The target is ferredoxin–NADP reductase from Oenococcus oeni, a flavin enzyme that moves electrons between ferredoxin and NADP. The site considered here combines strands and loops with a few helical residues, and the binder is an 81-residue minibinder.

Target sequence: MDNEIFDIAIIGAGPAGLFAQFYAGLRELKTALIEATPRIGGQITALYPEKTILDVAGFLGISGRDLVNELKLQTDLVDSKTFLNSEVTNLKKIASHFEIEINHHASFLAKSVIIASGNGSFSPRKIDVPGSSEAEQSGMLTYLLPGLSEVADKDFAVVGGGNTAVDYAVELIDHDCHVSLIHRRDNFRAMESSVTKLKNSRRTNFLTPMKITGLSPKKEKLEIELQSVPDGAVKRVSVDRLIGGFGFTASSRTINQWEEFPEQFNQGFLTNEAQMTSIAGIFAIGDASIYPGKSDLIATAFGEAPTAINQAVNYFDPDRGGPQHSTSLNKKEVFKHDRIKSRYNS

Starting binder sequence: SEKVTIRIEGDSPEALEKALYEILERALELGGEVYIDWEGNELTIEVEGLPKEALERIKELAEKIARETGVKVKIRIKEEK

Structure prediction before any mutation:
């Protein structure tokens, strides 16, 4: 991630961002799709997965879940990078590039930026106890799952009693971690099948009913101070990482802390016909954008995405030429997909 | 500051999704901050950062949704110390 330069950074993996990623891949651009949550789909997959959407062109009704699945199939056809569990915490102009800060400590460069995060942002709800700021700064306290490729046999604690915490714990035990699940009640308010899976796993240690009263980052481990809810008895445990699973907040004001913060109206970024914001090289699409006559529809966002991508190219590489057709993709890879293959072979 | 907590229970995922969508959209339109936790057949929505009049409008919307869809709604308005 460090020192890598992308053509376009796309912030938000809702329908608008996913389609922009696919279209940029048709243009053979180097893109980063950045999503704060563990999942693509934005508001649809978080909030409306089973809702039938009637006004997406080409579908006679489609569920939010199925729409996102179709968009994922498109993005799988292109060679692009997706960064989940990655909150953009700052955006700064450095010479002719933008520096995008991720999770307060990692960064990379892009020649242009597309904001596709809707007209609000989703961020995790955070714990506030003595030592929590230090623990978060050290990276030992987080609110999103880490990259799971090299976490086997590490000791995690997960705190929370809802679906977010239980889902995190299930994912960690599926990757051979040991998990201490901390909650102030013995009962979890989560899918019963997931709770049962955790109860049946030798990798799960239930620390309930207990609450966290303090955090102390040590050189190699995080020390967690717990207090038994019934009797106040104090217990201390040591883990590699603590993950807070308290659900999410939605706010219309979170990104106004960026150094490069474009002009807004009614919680949307004002854009011109090129989808460019008040800051040259920064574009906005979908519910993140506003302009005279704007309709906040998925169909509208799908039209805005190619415009923003092509205009970003005009911004950072005006000699590259106009938009390419889909024939610039590697046709072998495209025709290997089962659905595409069956259309051409039947 | 003041906040409203809305707990919605129902056997229909579609009714809970409708309730969430309508309350979330209205709260964000008004400039509020929204916390969401969905557990089984119970949806918890907490809205803050709004004046009391706007929180009352959110409460009225939740009660209207309950009448229209049959979901059970429990609403509390809390003041922060």
């Amino acid at each position: 991630m460090d020192n890598e330069i992308f053509d376009i950074a796309i912030i938000g993996a809702g329908p608008a961002g996913l389609f922009a990623q696919f279209y940029a891949g048709l243009r053979e651009l180097k893109t980063a799709l950045i999503e704060a949550t563990p999942r693509i789909g934005g508001q649809i997959t978080a909030l409306y997965p089973e809702k039938t959407i009637l006004d997406v062109a080409g579908f006679l009704g489609i569920s939010g879940r199925d729409l996102v699945n179709e968009l994922k199939l498109q993005t799988d056809l292109v060679d692009s990078k997706t960064f989940l569990n990655s909150e953009v915490t700052n955006l700064k102009k450095i010479a002719s590039h933008f520096e995008i800060e991720i999770n307060h400590h990692a960064s990379f460069l892009a020649k242009s930026v597309i904001i596709a995060s809707g007209n609000g942002s989703f961020s995790p709800r955070k714990i506030d106890v003595p030592g929590s700021s230090e623990a978060e700064q050290s990276g030992m306290l987080t609110y999103l799952l880490p990259g799971l490729s090299e976490v086997a046999d590490k000791d995690f604690a997960v705190v929370g009693g809802g679906n977010t915490a239980v889902d995190y714990a299930v994912e960690l035990i599926d990757h051979d971690c040991h998990v201490s699940l901390i909650h102030r009640r013995d009962n979890f308010r989560a899918m019963e099948s997931s709770v049962t899976k955790l109860k049946n796993s030798r990798r799960t240690n239930f620390l309930t009913p207990m609450k966290i009263t303090g955090l102390s980052p040590k050189k190699e481990k995080l020390e967690i101070e717990l207090q038994s809810v019934p009797d106040g008895a104090v217990k201390r445990v040591s883990v590699d990482r603590l993950i807070g699973g308290f659900g999410f907040t939605a706010s219309s004001r979170t990104i106004n802390q960026w150094e490069e913060f474009p002009e807004q109206f009614n919680q949307g970024f004002l854009t011109n016909e090129a989808q460019m914001t008040s800051i040259a090289g920064i574009f906005a699409i979908g519910d993140a954008s506003i302009y005279p006559g704007k309709s906040d529809l998925i169909a509208t966002a799908f039209g805005e995405a190619p415009t923003a991508i092509n205009q970003a190219v005009n911004y950072f590489d005006p000699d590259r030429g106009g938009p390419q057709h889909s024939t610039s993709l590697n046709k072998k890879e495209v025709f290997k997909h089962d659905r595409i293959k069956s259309r051409y072979n039947s | 500051s003041e906040k409203v907590t809305i707990r919605i229970e129902g056997d229909s995922p579609e009714a809970l999704e409708k309730a969430l969508y309508e309350i979330l959209e209205r709260a964000l339109e008004l400039g509020g901050e929204v916390y969401i936790d969905w557990e089984g057949n119970e949806l918890t929505i907490e809205v803050e950062g709004l004046p009391k009049e706007a929180l009352e409008r959110i409460k009225e919307l939740a009660e209207k949704i309950a009448r229209e869809t049959g979901v059970k709604v429990k609403i509390r308005i809390k003041e922060e110390k």

On the target, a strand runs from Phe248 to Ser251, with the greasy side chains of Leu47 and Phe122 nearby. The site also offers polar Asn163 and Gln267, positively charged Lys51, Arg125 and Arg189, and negatively charged Asp296. Every structure and outcome below is computed, and none is measured in a lab. Each mutant is built on the best design so far, the baseline, and compared with it.

What happens on changing binder aspartate 37 to glutamate and tryptophan 38 to tyrosine? Both sit in the second strand, and their contacts are unknown because the starting binder cannot be placed reliably on the target.

Result: The mutant fares just as poorly in silico, and its placement stays uncertain. It nevertheless becomes the baseline, so Glu37 and Tyr38 carry forward.

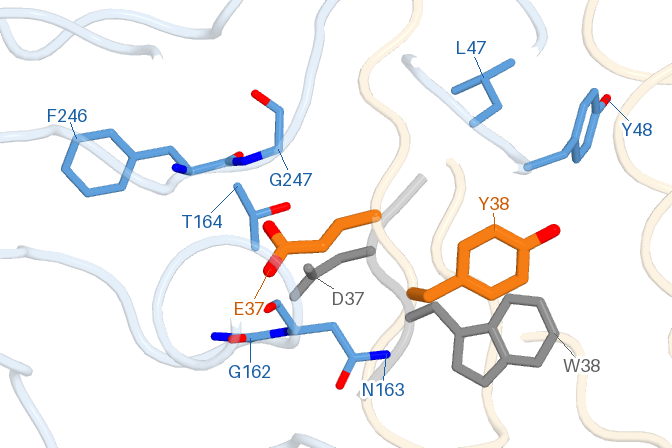
Binder aspartate 37 to glutamate and tryptophan 38 to tyrosine, with old side chains in gray, new ones in orange, and target residues including Tyr48, Asn163 and Phe246 in blue. In every panel, a dashed line is a polar contact in that particular model; the text counts only contacts that most of the models share.

What about returning binder tyrosine 38 to tryptophan while shortening its strand neighbor, glutamate 39, to aspartate?

Result: The pair is predicted to be neutral. A larger ring and a shorter acid still yield no dependable binding position, and the baseline stands.

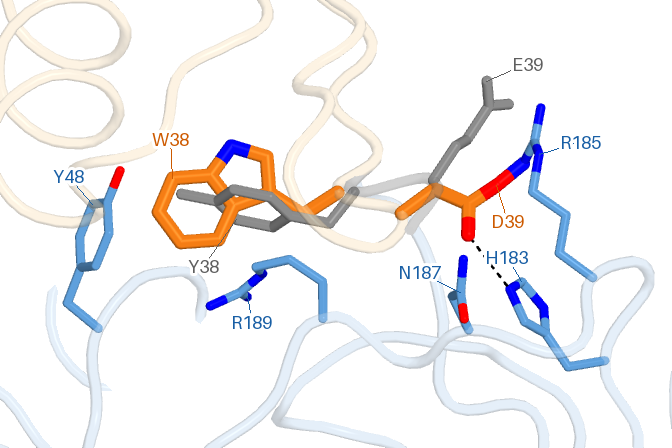
Binder tyrosine 38 to tryptophan and glutamate 39 to aspartate near target Tyr48 and Arg189, with the old binder overlaid on the new pose.

Does it matter if the binder's second strand loses two negative charges, through glutamate 33 to glutamine and glutamate 39 to tryptophan?

Result: The prediction is as poor as before, with no trustworthy contacts to interpret. Neither replacement is kept.

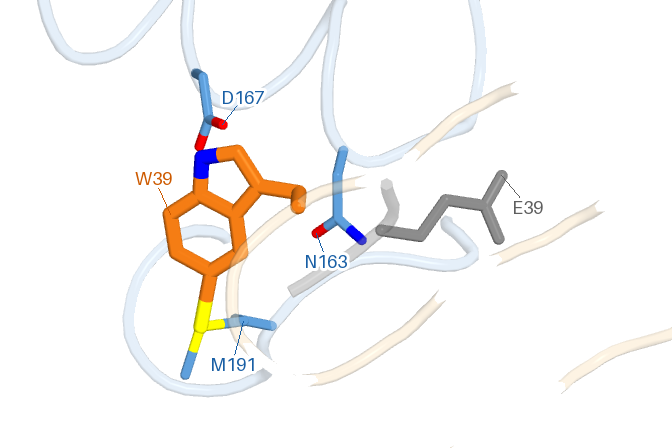
Binder glutamate 39 to tryptophan near target Asn163, Asp167 and Met191, with the old binder overlaid on the new pose.

How does the binder respond to leucine 24 to phenylalanine, in its first helix, together with tyrosine 38 to tryptophan?

Result: It is predicted to bind no better. The added aromatic bulk leaves its position unresolved, and the baseline is unchanged.

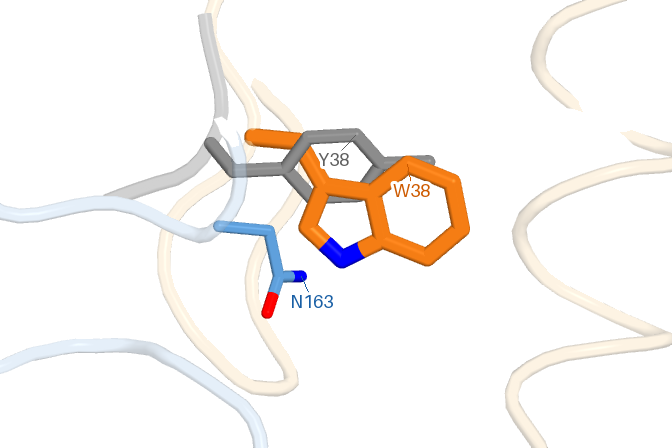
Binder tyrosine 38 to tryptophan near target Asn163, with the old binder overlaid on the new pose.

And if the helix ring carries a hydroxyl, with binder leucine 24 to tyrosine alongside tyrosine 38 to tryptophan?

Result: This mutant also performs as poorly as the baseline in silico. It finds no convincing place on the target and is set aside.

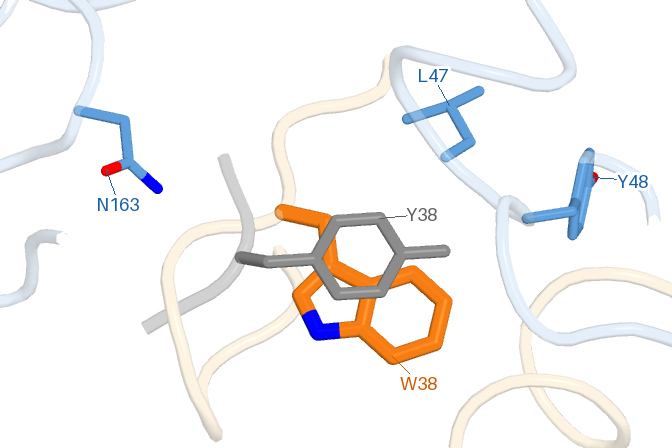
Binder tyrosine 38 to tryptophan near target Leu47, Tyr48 and Asn163.

What comes of changing binder glutamate 29 to tyrosine, isoleucine 36 to phenylalanine, tyrosine 38 to phenylalanine and threonine 44 to tryptophan? These span the first helix and the second and third strands, and none of the old residues has a known partner.

Result: The modelled interface improves greatly, and all four replacements enter the baseline. The binder now has a defined position. Its Phe36 rests against target Leu47, Phe122 and Phe248 and forms a backbone-to-backbone hydrogen bond with Phe248. Binder Phe38 meets target Tyr48 and Asn163, pairing backbones with the latter. Binder Tyr29 lies against target Gln267 and bonds to it through its own backbone, while Trp44 has no lasting target contact.

A plausible reading is that the second strand lines up with the target's backbone while its rings cover greasy surface. Because the replacements arrive together, none can claim the credit alone.

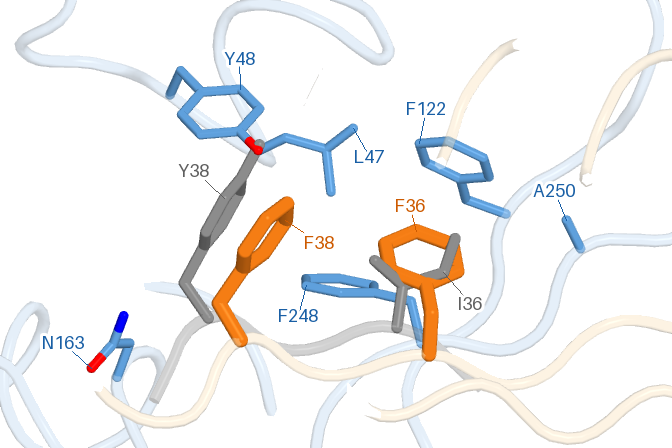
Binder isoleucine 36 to phenylalanine and tyrosine 38 to phenylalanine among target Leu47, Tyr48, Phe122, Asn163 and Phe248.

What is the effect of binder tyrosine 21 to tryptophan, leucine 50 to valine and alanine 54 to valine? Tyr21, in the first helix, only grazes target Leu47 and Tyr48. Binder Leu50, in a loop, and Ala54, in the second helix, have no regular target partner.

Result: The mutant is predicted to bind worse and is dropped. Trp21 reaches target Gln43 and Phe122, but binder Glu46 loses its salt bridge to target Arg125, and binder Tyr29 and Glu33 lose packing against target Gln267 and Thr249, respectively. The valines may disturb the binder's own fold, since valine suits helices less well than alanine does, but this mutant cannot separate the causes.

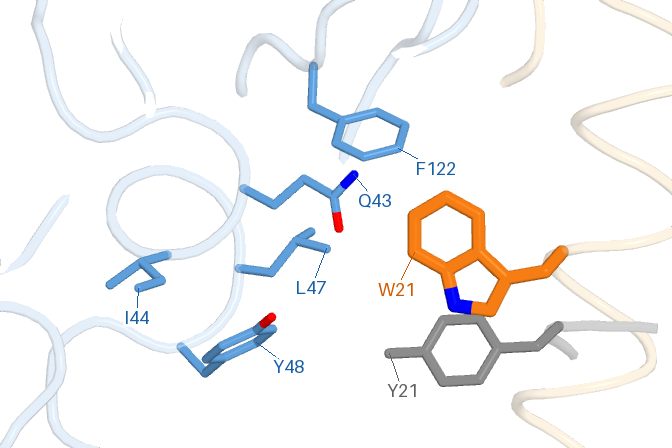
Binder tyrosine 21 to tryptophan near target Gln43, Leu47, Tyr48 and Phe122.

How do leucine 28 to isoleucine and tyrosine 29 to glutamate play out in the binder's first helix? Leu28 leans on target Ser251, and Tyr29 on target Gln267.

Result: Together they are predicted to be neutral, and neither is retained. Ile28 touches target Ser251 and Ser252, while Glu29 only brushes target Asn266 and Gln267. New packing elsewhere may offset the missing ring. Binder Glu46 again loses its salt bridge, so that loss need not bring a net penalty.

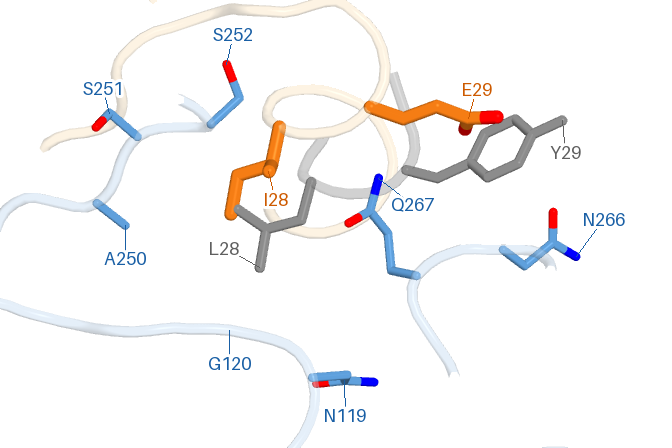
Binder leucine 28 to isoleucine and tyrosine 29 to glutamate near target Ser251, Ser252, Asn266 and Gln267.

What about binder leucine 28 to valine alone, shortening the side chain that meets target Ser251?

Result: The modelled interface holds about level, and the baseline keeps leucine. Val28 contacts target Ala250 and Ser252 instead. This position seems to accept several branched, nonpolar shapes.

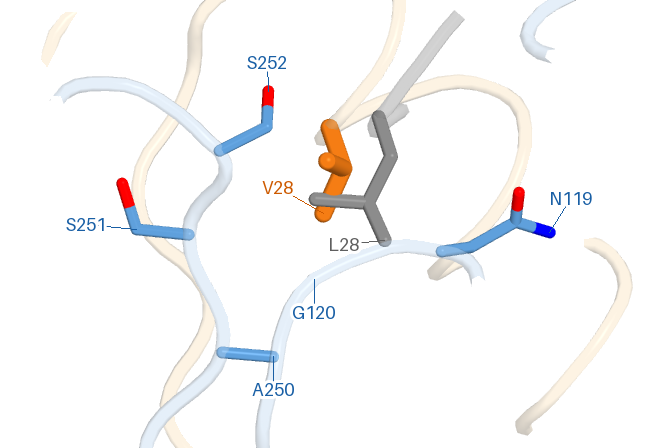
Binder leucine 28 to valine near target Ala250, Ser251 and Ser252.

What follows from changing binder glutamate 39 to leucine? This second-strand glutamate lies along target Arg189 and forms a salt bridge with it.

Result: The replacement is computed to be slightly favorable and joins the baseline. Leu39 gives up the salt bridge but still rests against target Arg189. Arginine has a hydrocarbon stretch beneath its charged tip, which may suit leucine, and an exposed salt bridge is often worth little because water competes for both charges.

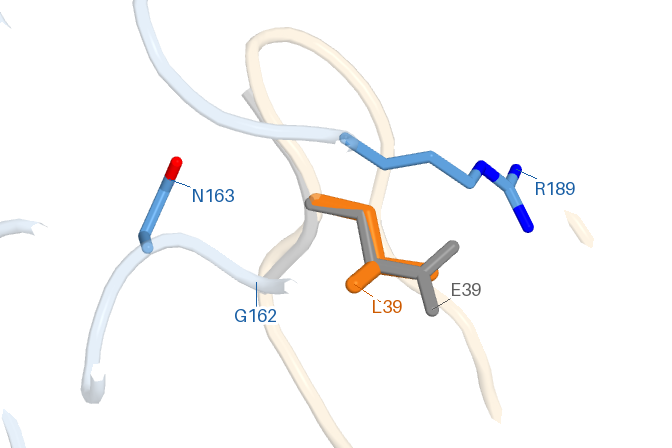
Binder glutamate 39 to leucine beside target Gly162, Asn163 and Arg189.

How does the binder's first helix take glutamate 17 to valine and tyrosine 21 to valine? Glu17 makes a salt bridge with target Lys51, and Tyr21 skims target Tyr48.

Result: Predicted binding is about the same, and the mutant is not adopted. Neither valine keeps in touch with the target. The old contacts may contribute little, or new hydrogen bonds elsewhere, such as one from binder Tyr35 to the backbone of target Phe246, may compensate.

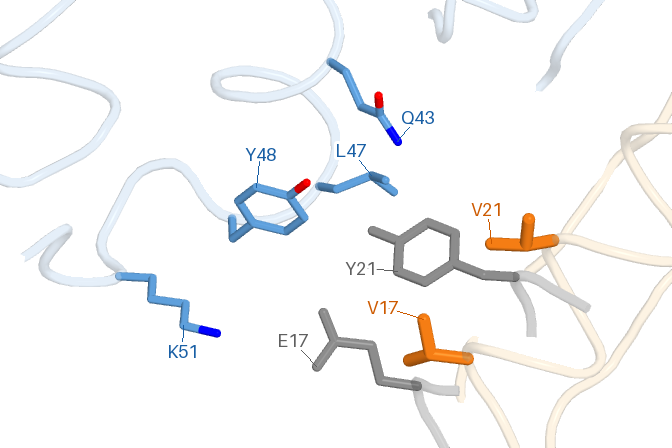
Binder glutamate 17 to valine and tyrosine 21 to valine near target Leu47, Tyr48 and Lys51.

Does binder lysine 74 to valine make a difference? This fourth-strand lysine has no persistent contact with the target.

Result: It is predicted to be neutral, so lysine stays. Valine generally suits strands, but it does not engage the target here either, which probably explains the lack of effect.

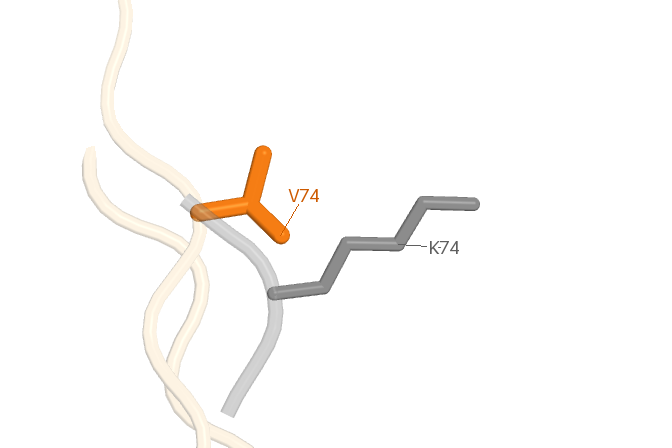
Binder lysine 74 to valine, with no target residue near enough to show.

What does binder tyrosine 21 to tryptophan do by itself? In the baseline, Tyr21 makes only glancing contact with target Tyr48.

Result: The mutant roughly matches the baseline in silico and is not kept. Trp21 settles against target Phe122, but binder Phe36 loses its packing with target Leu47, and binder Phe38 with target Asn163. The larger ring may simply trade one contact for others. This also hints that the valines at 50 and 54 contributed to the earlier setback, although the baseline has since changed.

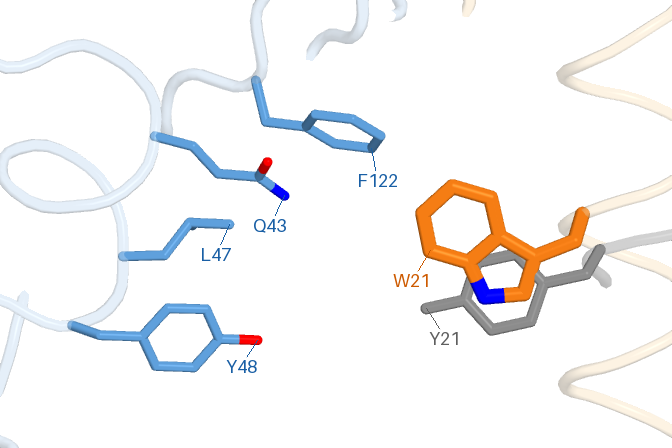
Binder tyrosine 21 to tryptophan beside target Gln43, Leu47, Tyr48 and Phe122.

What if binder tyrosine 21 to tryptophan comes with glutamate 25 to arginine and phenylalanine 36 to tryptophan? In the first helix, Tyr21 grazes target Tyr48 and Glu25 hardly reaches target Gln267. Binder Phe36 sits against target Leu47 and Phe248.

Result: This mutant is predicted to bind far better and becomes the baseline. Trp36 keeps the backbone bond to target Phe248 and spreads across target Leu47, Phe122, Phe248, Thr249 and Ala250. Binder Trp21 covers target Gln43, Leu47 and Phe122, and binder Arg25 forms a salt bridge with target Asp296.

The two tryptophans probably bury the same hydrophobic patch together, while arginine complements an acid that glutamate would repel. Since Trp21 alone is neutral, the gain appears to need at least one of the other replacements, but their shares are unknown.

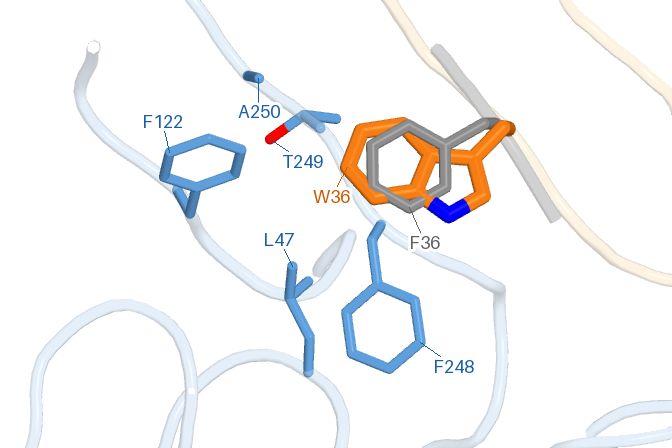
Binder phenylalanine 36 to tryptophan among target Leu47, Phe122, Phe248, Thr249 and Ala250.

How does binder valine 34 to tryptophan fare? Val34, in the second strand, shares a backbone hydrogen bond with target Ala250.

Result: The computed effect is negligible, and valine remains. Trp34 preserves the bond and adds packing against target Ala250, while other contacts come and go. The job here seems to belong mainly to the backbone, which either residue supplies.

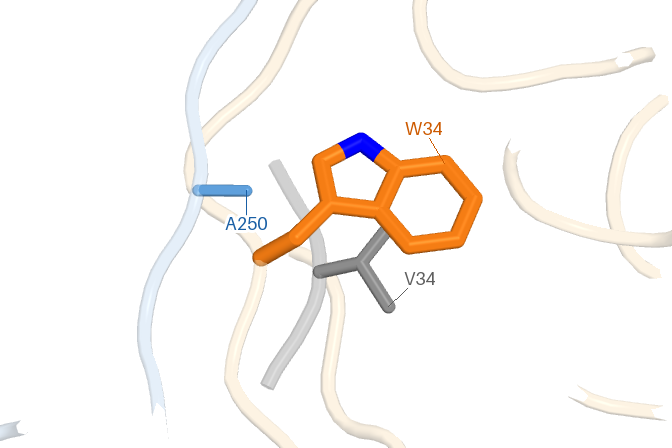
Binder valine 34 to tryptophan beside target Ala250.

What happens with binder glutamate 46 to glutamine, which removes a charge while keeping a similar shape? In this baseline, the third-strand glutamate only lightly touches target Arg125.

Result: The replacement is predicted to be deleterious and is discarded. Gln46 has no stable target contact, and binder Trp21 and Trp36 both lose their packing against target Leu47. Attraction to target Arg125 may help orient the binder, though so faint a contact does not fully explain the outcome.

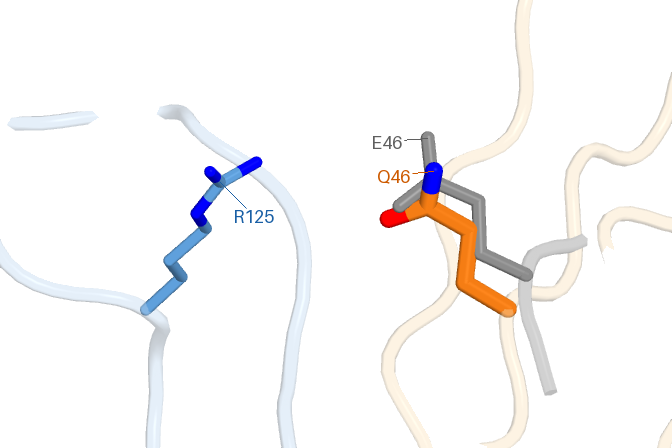
Binder glutamate 46 to glutamine near target Arg125.

The best design overall is the mutant that brings in Trp21, Arg25 and Trp36, carrying Tyr29, Glu37, Phe38, Leu39 and Trp44 from earlier baselines. It far outperforms the starting binder in silico, and its interface is predicted with moderate confidence.

Final binder sequence: SEKVTIRIEGDSPEALEKALWEILRRALYLGGEVYWEFLGNELWIEVEGLPKEALERIKELAEKIARETGVKVKIRIKEEK

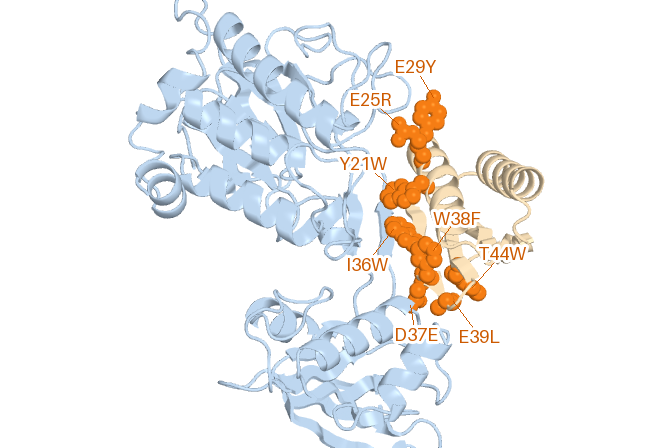
The whole final complex, with the target in pale blue, the binder in pale orange, and side chains that differ from the start as orange spheres.

For this target, the predictions favor a binder strand held by backbone hydrogen bonds. Binder Val34, Trp36 and Phe38 pair with target Ala250, Phe248 and Asn163, respectively, and binder Gly40, in the following loop, pairs with target Arg189. They also favor large aromatics at binder positions 36 and 21, over target Leu47 and Phe122, combined with a positive charge at 25 facing target Asp296. Phenylalanine at binder position 38 and tyrosine at 29 are likewise supported only as members of a group.

Single replacements suggest a slight preference for leucine over glutamate at binder position 39, against target Arg189, and for keeping the acid at 46, near target Arg125. Binder position 28 tolerates different branched nonpolar residues, and extra bulk at 34, or at 21 alone, brings no predicted gain. The changes to avoid are neutralizing binder Glu46 and, less certainly, placing valines together at 50 and 54.